An arginine projects from a loop of the secreted effector protein PipB of Acaryochloris thomasi, with an aspartate and two phenylalanines nearby. This is the patch our nanobody covers.

The target, possibly one domain of the protein: MNYRALLALTLFPLLLGSVAQAENPDHVKKLLKSGRCSKCDLTGADLAAANLRKANLQGADLTNANLNLADLTGANLSDANLTGASLVFVDFTGATLNGAQLTDAVIEGGDQFGRAGSFDKATLPNGIEARP

The starting nanobody: QVQLVESGGGLVRTGGSLRLSCAASGSNSSNLNFKWYRQAPGLQREWIATIFPSGFVMYASSVEGRFTGSRENEETVYLYLNNLEPEDTAVYYCEVYNFDDGEDYWGQGTQVTVSS

The structures are computed, and the effect of each replacement is inferred from how a prediction rates the interface, so nothing here is measured. Numbering is sequential along each chain and follows no antibody scheme.

The arginine is the target's R115, which the binder's CDR3 meets with Y97, F99 and D104. The binder's K35, W47 and T50 gather around target D111, while CDR2 covers target F113 and F119. This nanobody is our initial working design.

The first design makes S29T in CDR1 and V57L in CDR2, where neither original residue keeps a steady contact with the target. Predicted affinity falls. The variant cannot be placed reliably, and the starting contacts do not explain the loss.

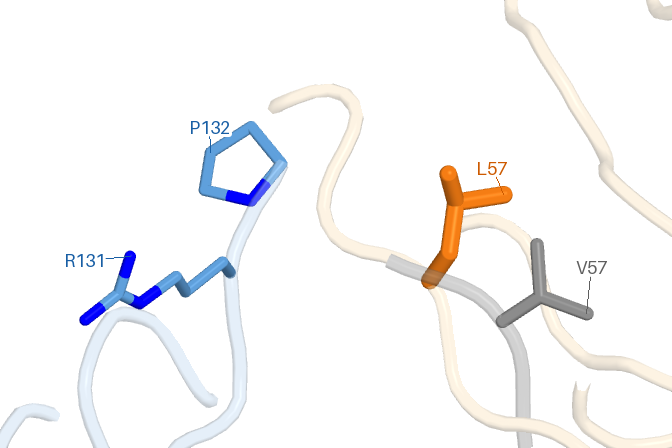
V57L near target R131 and P132, with the old side chain gray, the new one orange and target residues blue. Here and below, any dashes link polar atoms that lie close in one sampled model; a bond that most other predictions lack is treated as absent in the text.

Next come N33Y and T50Y. Binder N33 hydrogen-bonds to the target backbone at G114 and A116, and T50 to target D111. The pair scores far below the working design, with no dependable pose. Tyrosines are probably too large where short polar groups already reach their partners.

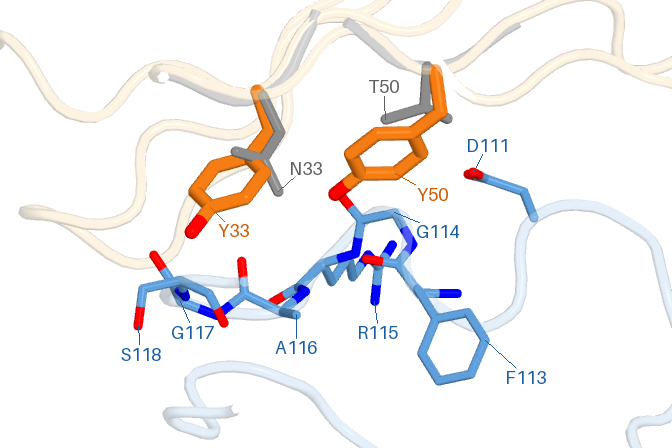
N33Y and T50Y overlaid on the earlier pose, by target D111, G114 and A116.

F52M and F99I remove two rings, one against the target's F113 and F119, the other against its G94 and R115. Predicted affinity falls sharply, and the placement becomes uncertain. Breaking up the aromatic cluster may be responsible, though a β-branched residue at 99 could also fit poorly.

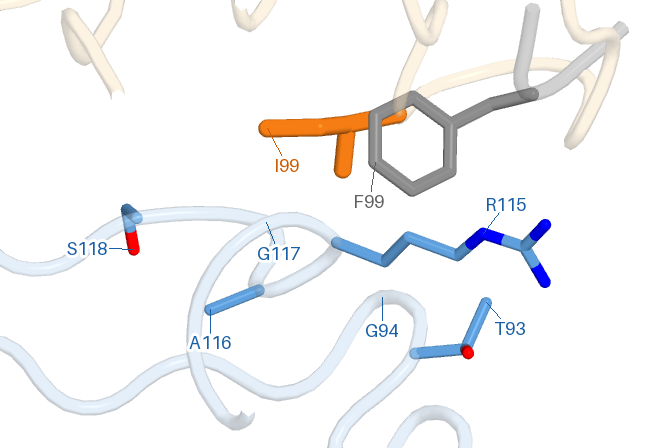
F99I overlaid on the earlier pose, by target G94 and R115.

T50N changes a hydrogen-bond partner of target D111, while G55E adds an acid where the binder grazes target P132. The pair scores far below the working design and finds no convincing pose. Asparagine may miss the threonine's geometry, or CDR2 may need glycine's flexibility.

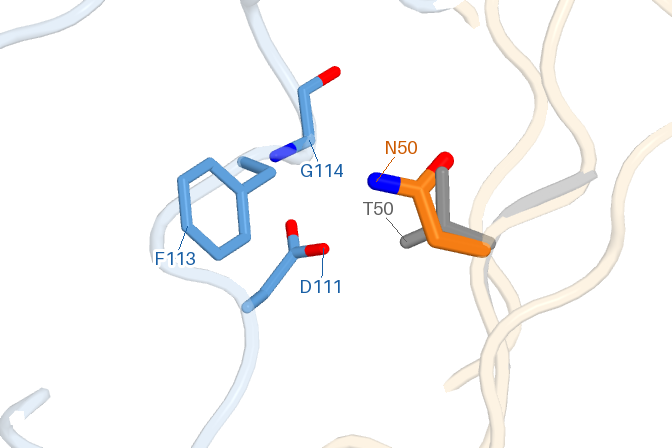
T50N overlaid on the earlier pose, by target D111.

S54N lengthens a serine that just reaches the target's D120 and P132, and Y97F removes the hydroxyl from a ring resting on its T93 and R115. Predicted affinity is essentially unchanged, so neither is kept. N54 hydrogen-bonds to D120 and leans on P132. F97 retains the tyrosine's contacts, suggesting that the hydroxyl is dispensable.

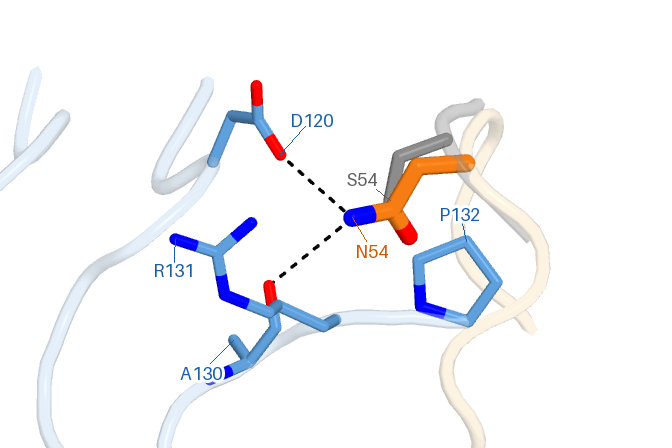
S54N beside target D120 and P132.

N33D puts a charge on the residue that bonds to the target backbone, and F56L replaces the ring lying on target L124, A130 and R131. Predicted affinity falls heavily, and no reliable complex emerges. Aspartate cannot donate hydrogen bonds as the amide can, and leucine covers less surface, so either could be at fault.

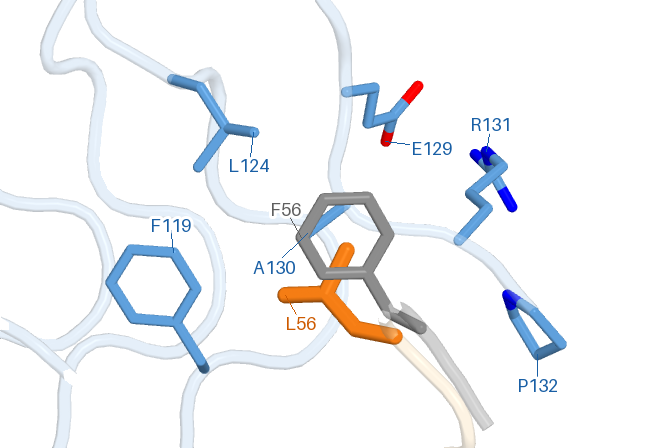
F56L overlaid on the earlier pose, by target L124, A130 and R131.

With K35W and S54W, tryptophans replace the lysine salt-bridged to target D111 and the serine near target D120. This scores far below the working design. Its pose is unresolved, but I suspect that at least one indole lacks room.

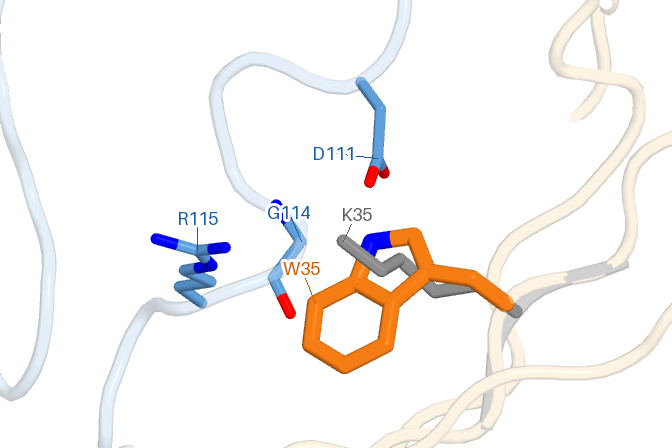
K35W overlaid on the earlier pose, by target D111, G114 and R115.

F56I replaces the ring on target L124, A130 and R131, and D104T the acid paired with target R115. Predicted affinity falls, with no settled placement. Reduced packing and the missing salt bridge are both plausible causes.

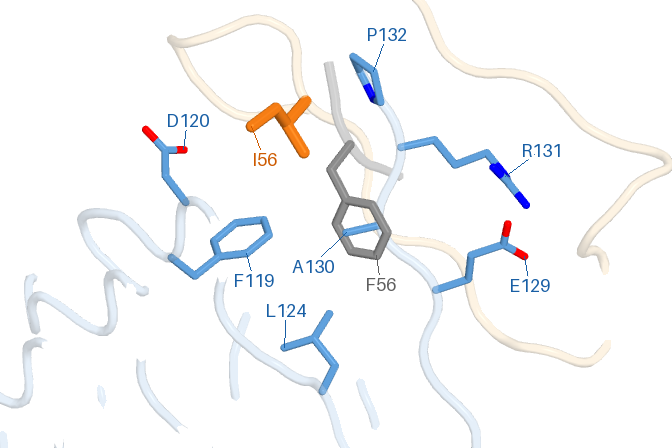
F56I beside target L124, A130 and R131.

S54G removes the side chain brushing target D120, and M58L alters the methionine resting on target F113. Predicted affinity falls steeply, leaving no trustworthy pose. Branched leucine may follow the ring less well than methionine does, or another glycine may loosen CDR2.

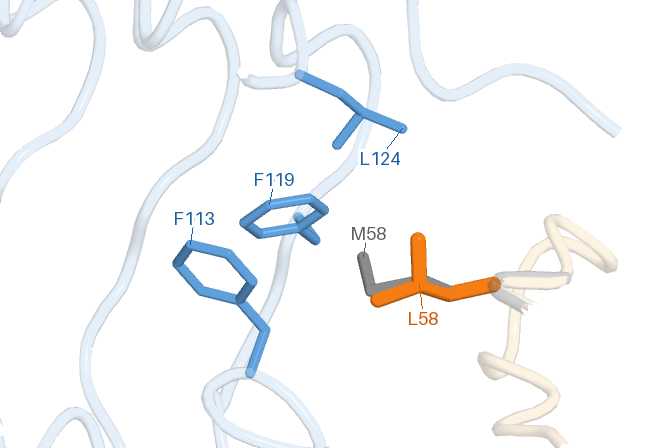
M58L overlaid on the earlier pose, by target F113, F119 and L124.

F56V and Y97E take away the ring on target L124, A130 and R131 and the ring on target T93 and R115. The result scores far below the working design and cannot be positioned with confidence. Glutamate might seem a natural partner for arginine, but any attraction apparently fails to repay the packing given up.

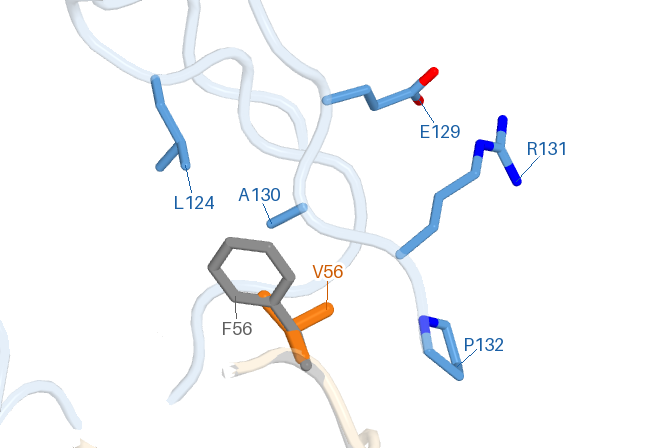
F56V overlaid on the earlier pose, by target L124, A130 and R131.

S54D changes the serine beside target D120, and F99W enlarges the ring on target G94 and R115. Predicted affinity falls a long way. Without a credible pose, I can only suggest repulsion between the aspartates or crowding against the target loop.

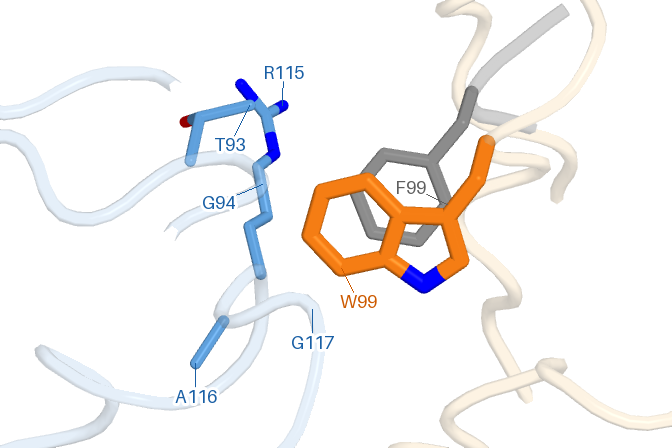
F99W overlaid on the earlier pose, by target G94 and R115.

Y97F and F99L alter the two rings that lie on target R115 and also touch target T93 and G94 respectively. Predicted affinity rises, and both replacements enter the working design. F97 keeps its partners, while L99 shifts to target G117. Binder T50 now meets target G114, and S54 hydrogen-bonds to target D120. Y97F appeared earlier in a neutral pair, which hints that leucine lets the surfaces settle together, though no design isolates it.

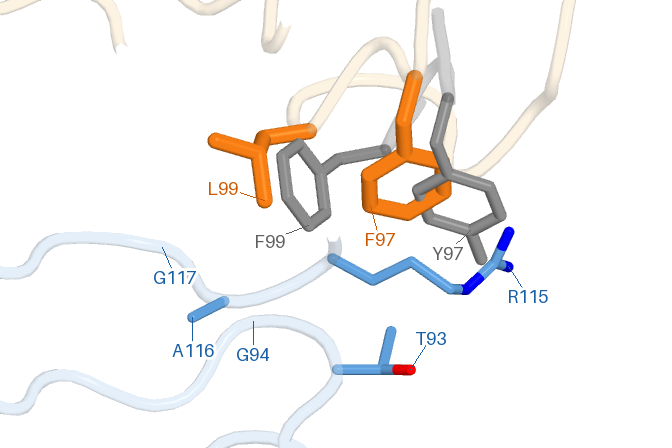
F99L and Y97F beside target T93, R115 and G117.

F56W enlarges the ring on target L124, A130 and R131, and V57L lengthens its unengaged neighbour. The pair scores above the working design and is carried forward. W56 spreads across the target's F119, D120, K121 and A130 and hydrogen-bonds to the F119 backbone, while L57 only skims the target. Binder Y37, F52 and M58 gain packing on target D111, A116 and I128 respectively. Binder K35 no longer lies close to the like charge of target R115, and T50 loses its contact with target G114. The indole, both broad and a hydrogen-bond donor, is the likelier cause, but L57 may contribute.

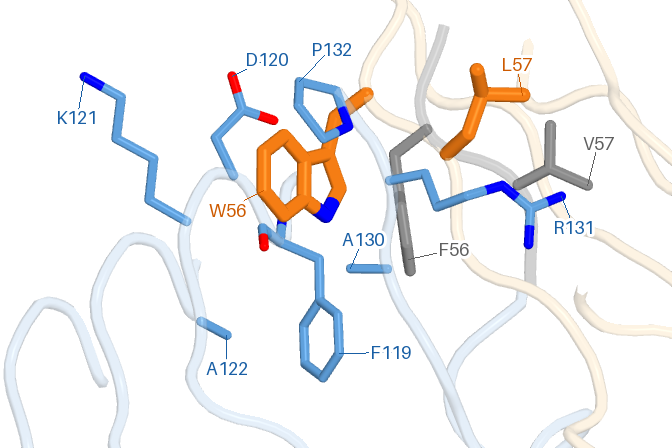
F56W and V57L beside target F119, D120, K121 and A130.

N33M and K35D change the asparagine bonded to the target backbone and the lysine now resting on target G114. Predicted affinity falls sharply, and the pose is indeterminate. Methionine cannot reproduce the amide's hydrogen bonds, and aspartate may be repelled by target D111.

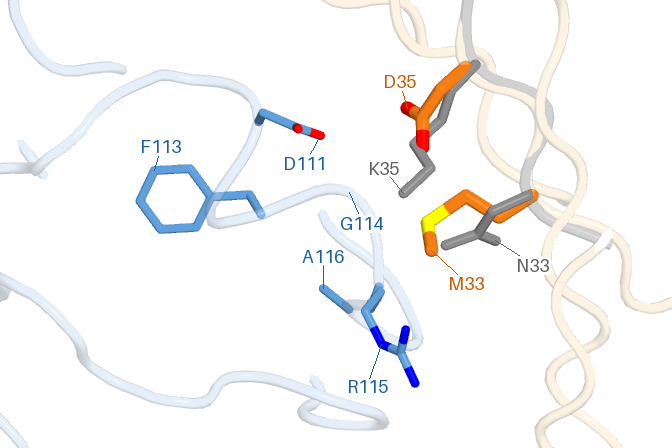
N33M and K35D overlaid on the earlier pose, by target D111, G114 and A116.

K35N shortens that lysine, while Y59Q replaces a tyrosine whose ring lies on target R131 and whose backbone pairs with that of target E129. This scores far below the working design. Both new residues keep the old contacts, and N35 even adds a hydrogen bond to the backbone of target G114. The cost may lie elsewhere: binder Y37 and S61 lose hydrogen bonds to target D111 and E129 respectively, and F52 leaves target A116.

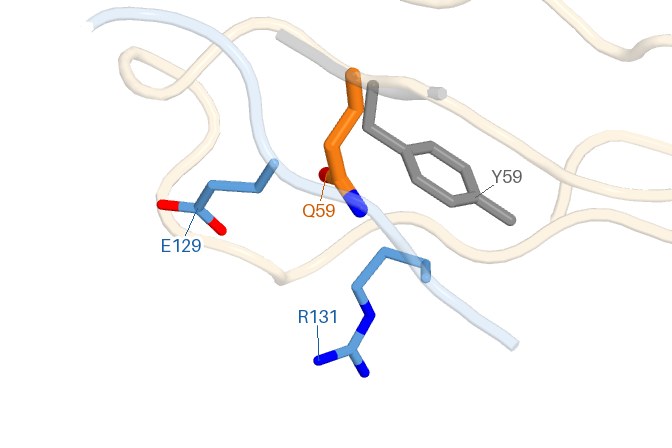
Y59Q beside target E129 and R131.

Y59M and D104Q remove the ring on target R131 and the charge paired with target R115. Predicted affinity falls steeply, without a dependable pose. A poorer hold on either arginine could explain it.

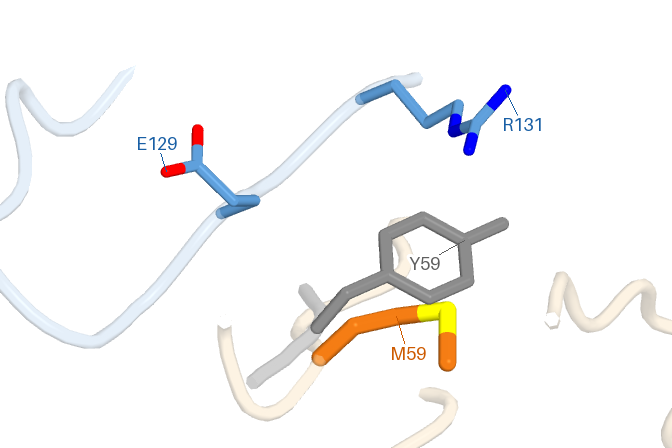
Y59M beside target E129 and R131.

W56F replaces the indole bonded to target F119, and L57T shortens the leucine skimming target E129 to R131. The design scores below the working design. F56 packs against target F119, L124, A130 and R131 without the hydrogen bond, and T57 makes no lasting contact. Binder K35 and W47 regain contacts with target D111, but K35 again approaches target R115, Y37 and M58 lose packing, and Y59 loses its backbone bond. This suggests that W56 and L57 together help seat the wider interface.

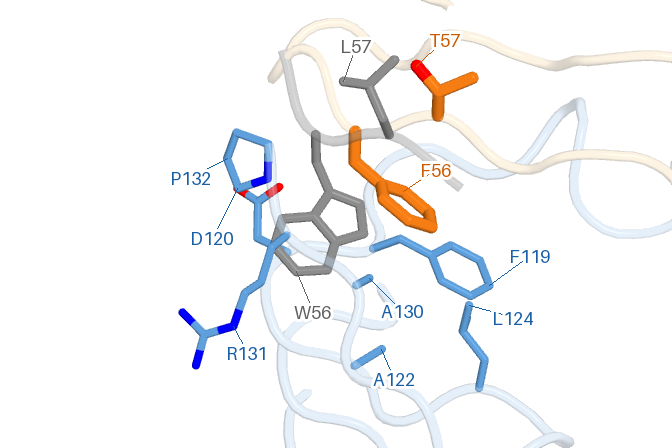
W56F and L57T beside target F119, L124, A130 and R131.

Y59K and L99M change the residues lying on target R131 and G117 respectively. Predicted affinity falls heavily, and the placement is unreliable. Lysine beside arginine is an obvious suspect, although the lost ring or a poorer fit for methionine may also matter.

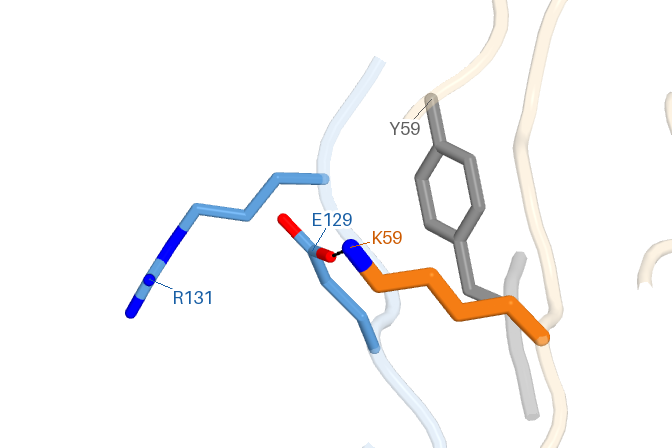
Y59K beside target E129 and R131.

The best design carries F56W, V57L, Y97F and F99L. It scores far above the start, and its interface is predicted with moderate confidence.

Its sequence: QVQLVESGGGLVRTGGSLRLSCAASGSNSSNLNFKWYRQAPGLQREWIATIFPSGWLMYASSVEGRFTGSRENEETVYLYLNNLEPEDTAVYYCEVFNLDDGEDYWGQGTQVTVSS

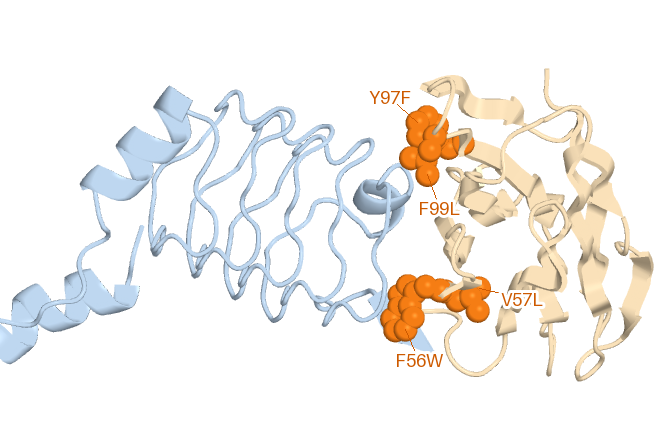
The final complex, with the target pale blue, the binder pale orange and side chains that differ from the start as orange spheres.

Because the replacements came in pairs, preferences at single positions remain inferences. Around target R115, the predictions favor a binder with a ring at 97, an acid at 104 and leucine at 99 against target G117. Over the target's F113 and F119 they favor F52, M58 and a tryptophan at 56 that reaches the backbone, with S54 bonding to target D120. Binder N33 and K35 hold the stretch around target G114, Y37 and W47 cover target D111, and Y59, S61 and E64 follow the target from G127 to R131. The predictions argue against bulky residues at 33, 35 and 50, aliphatic residues at 56, giving up the ring at 59, and like charges beside the target's D111, D120 or R131.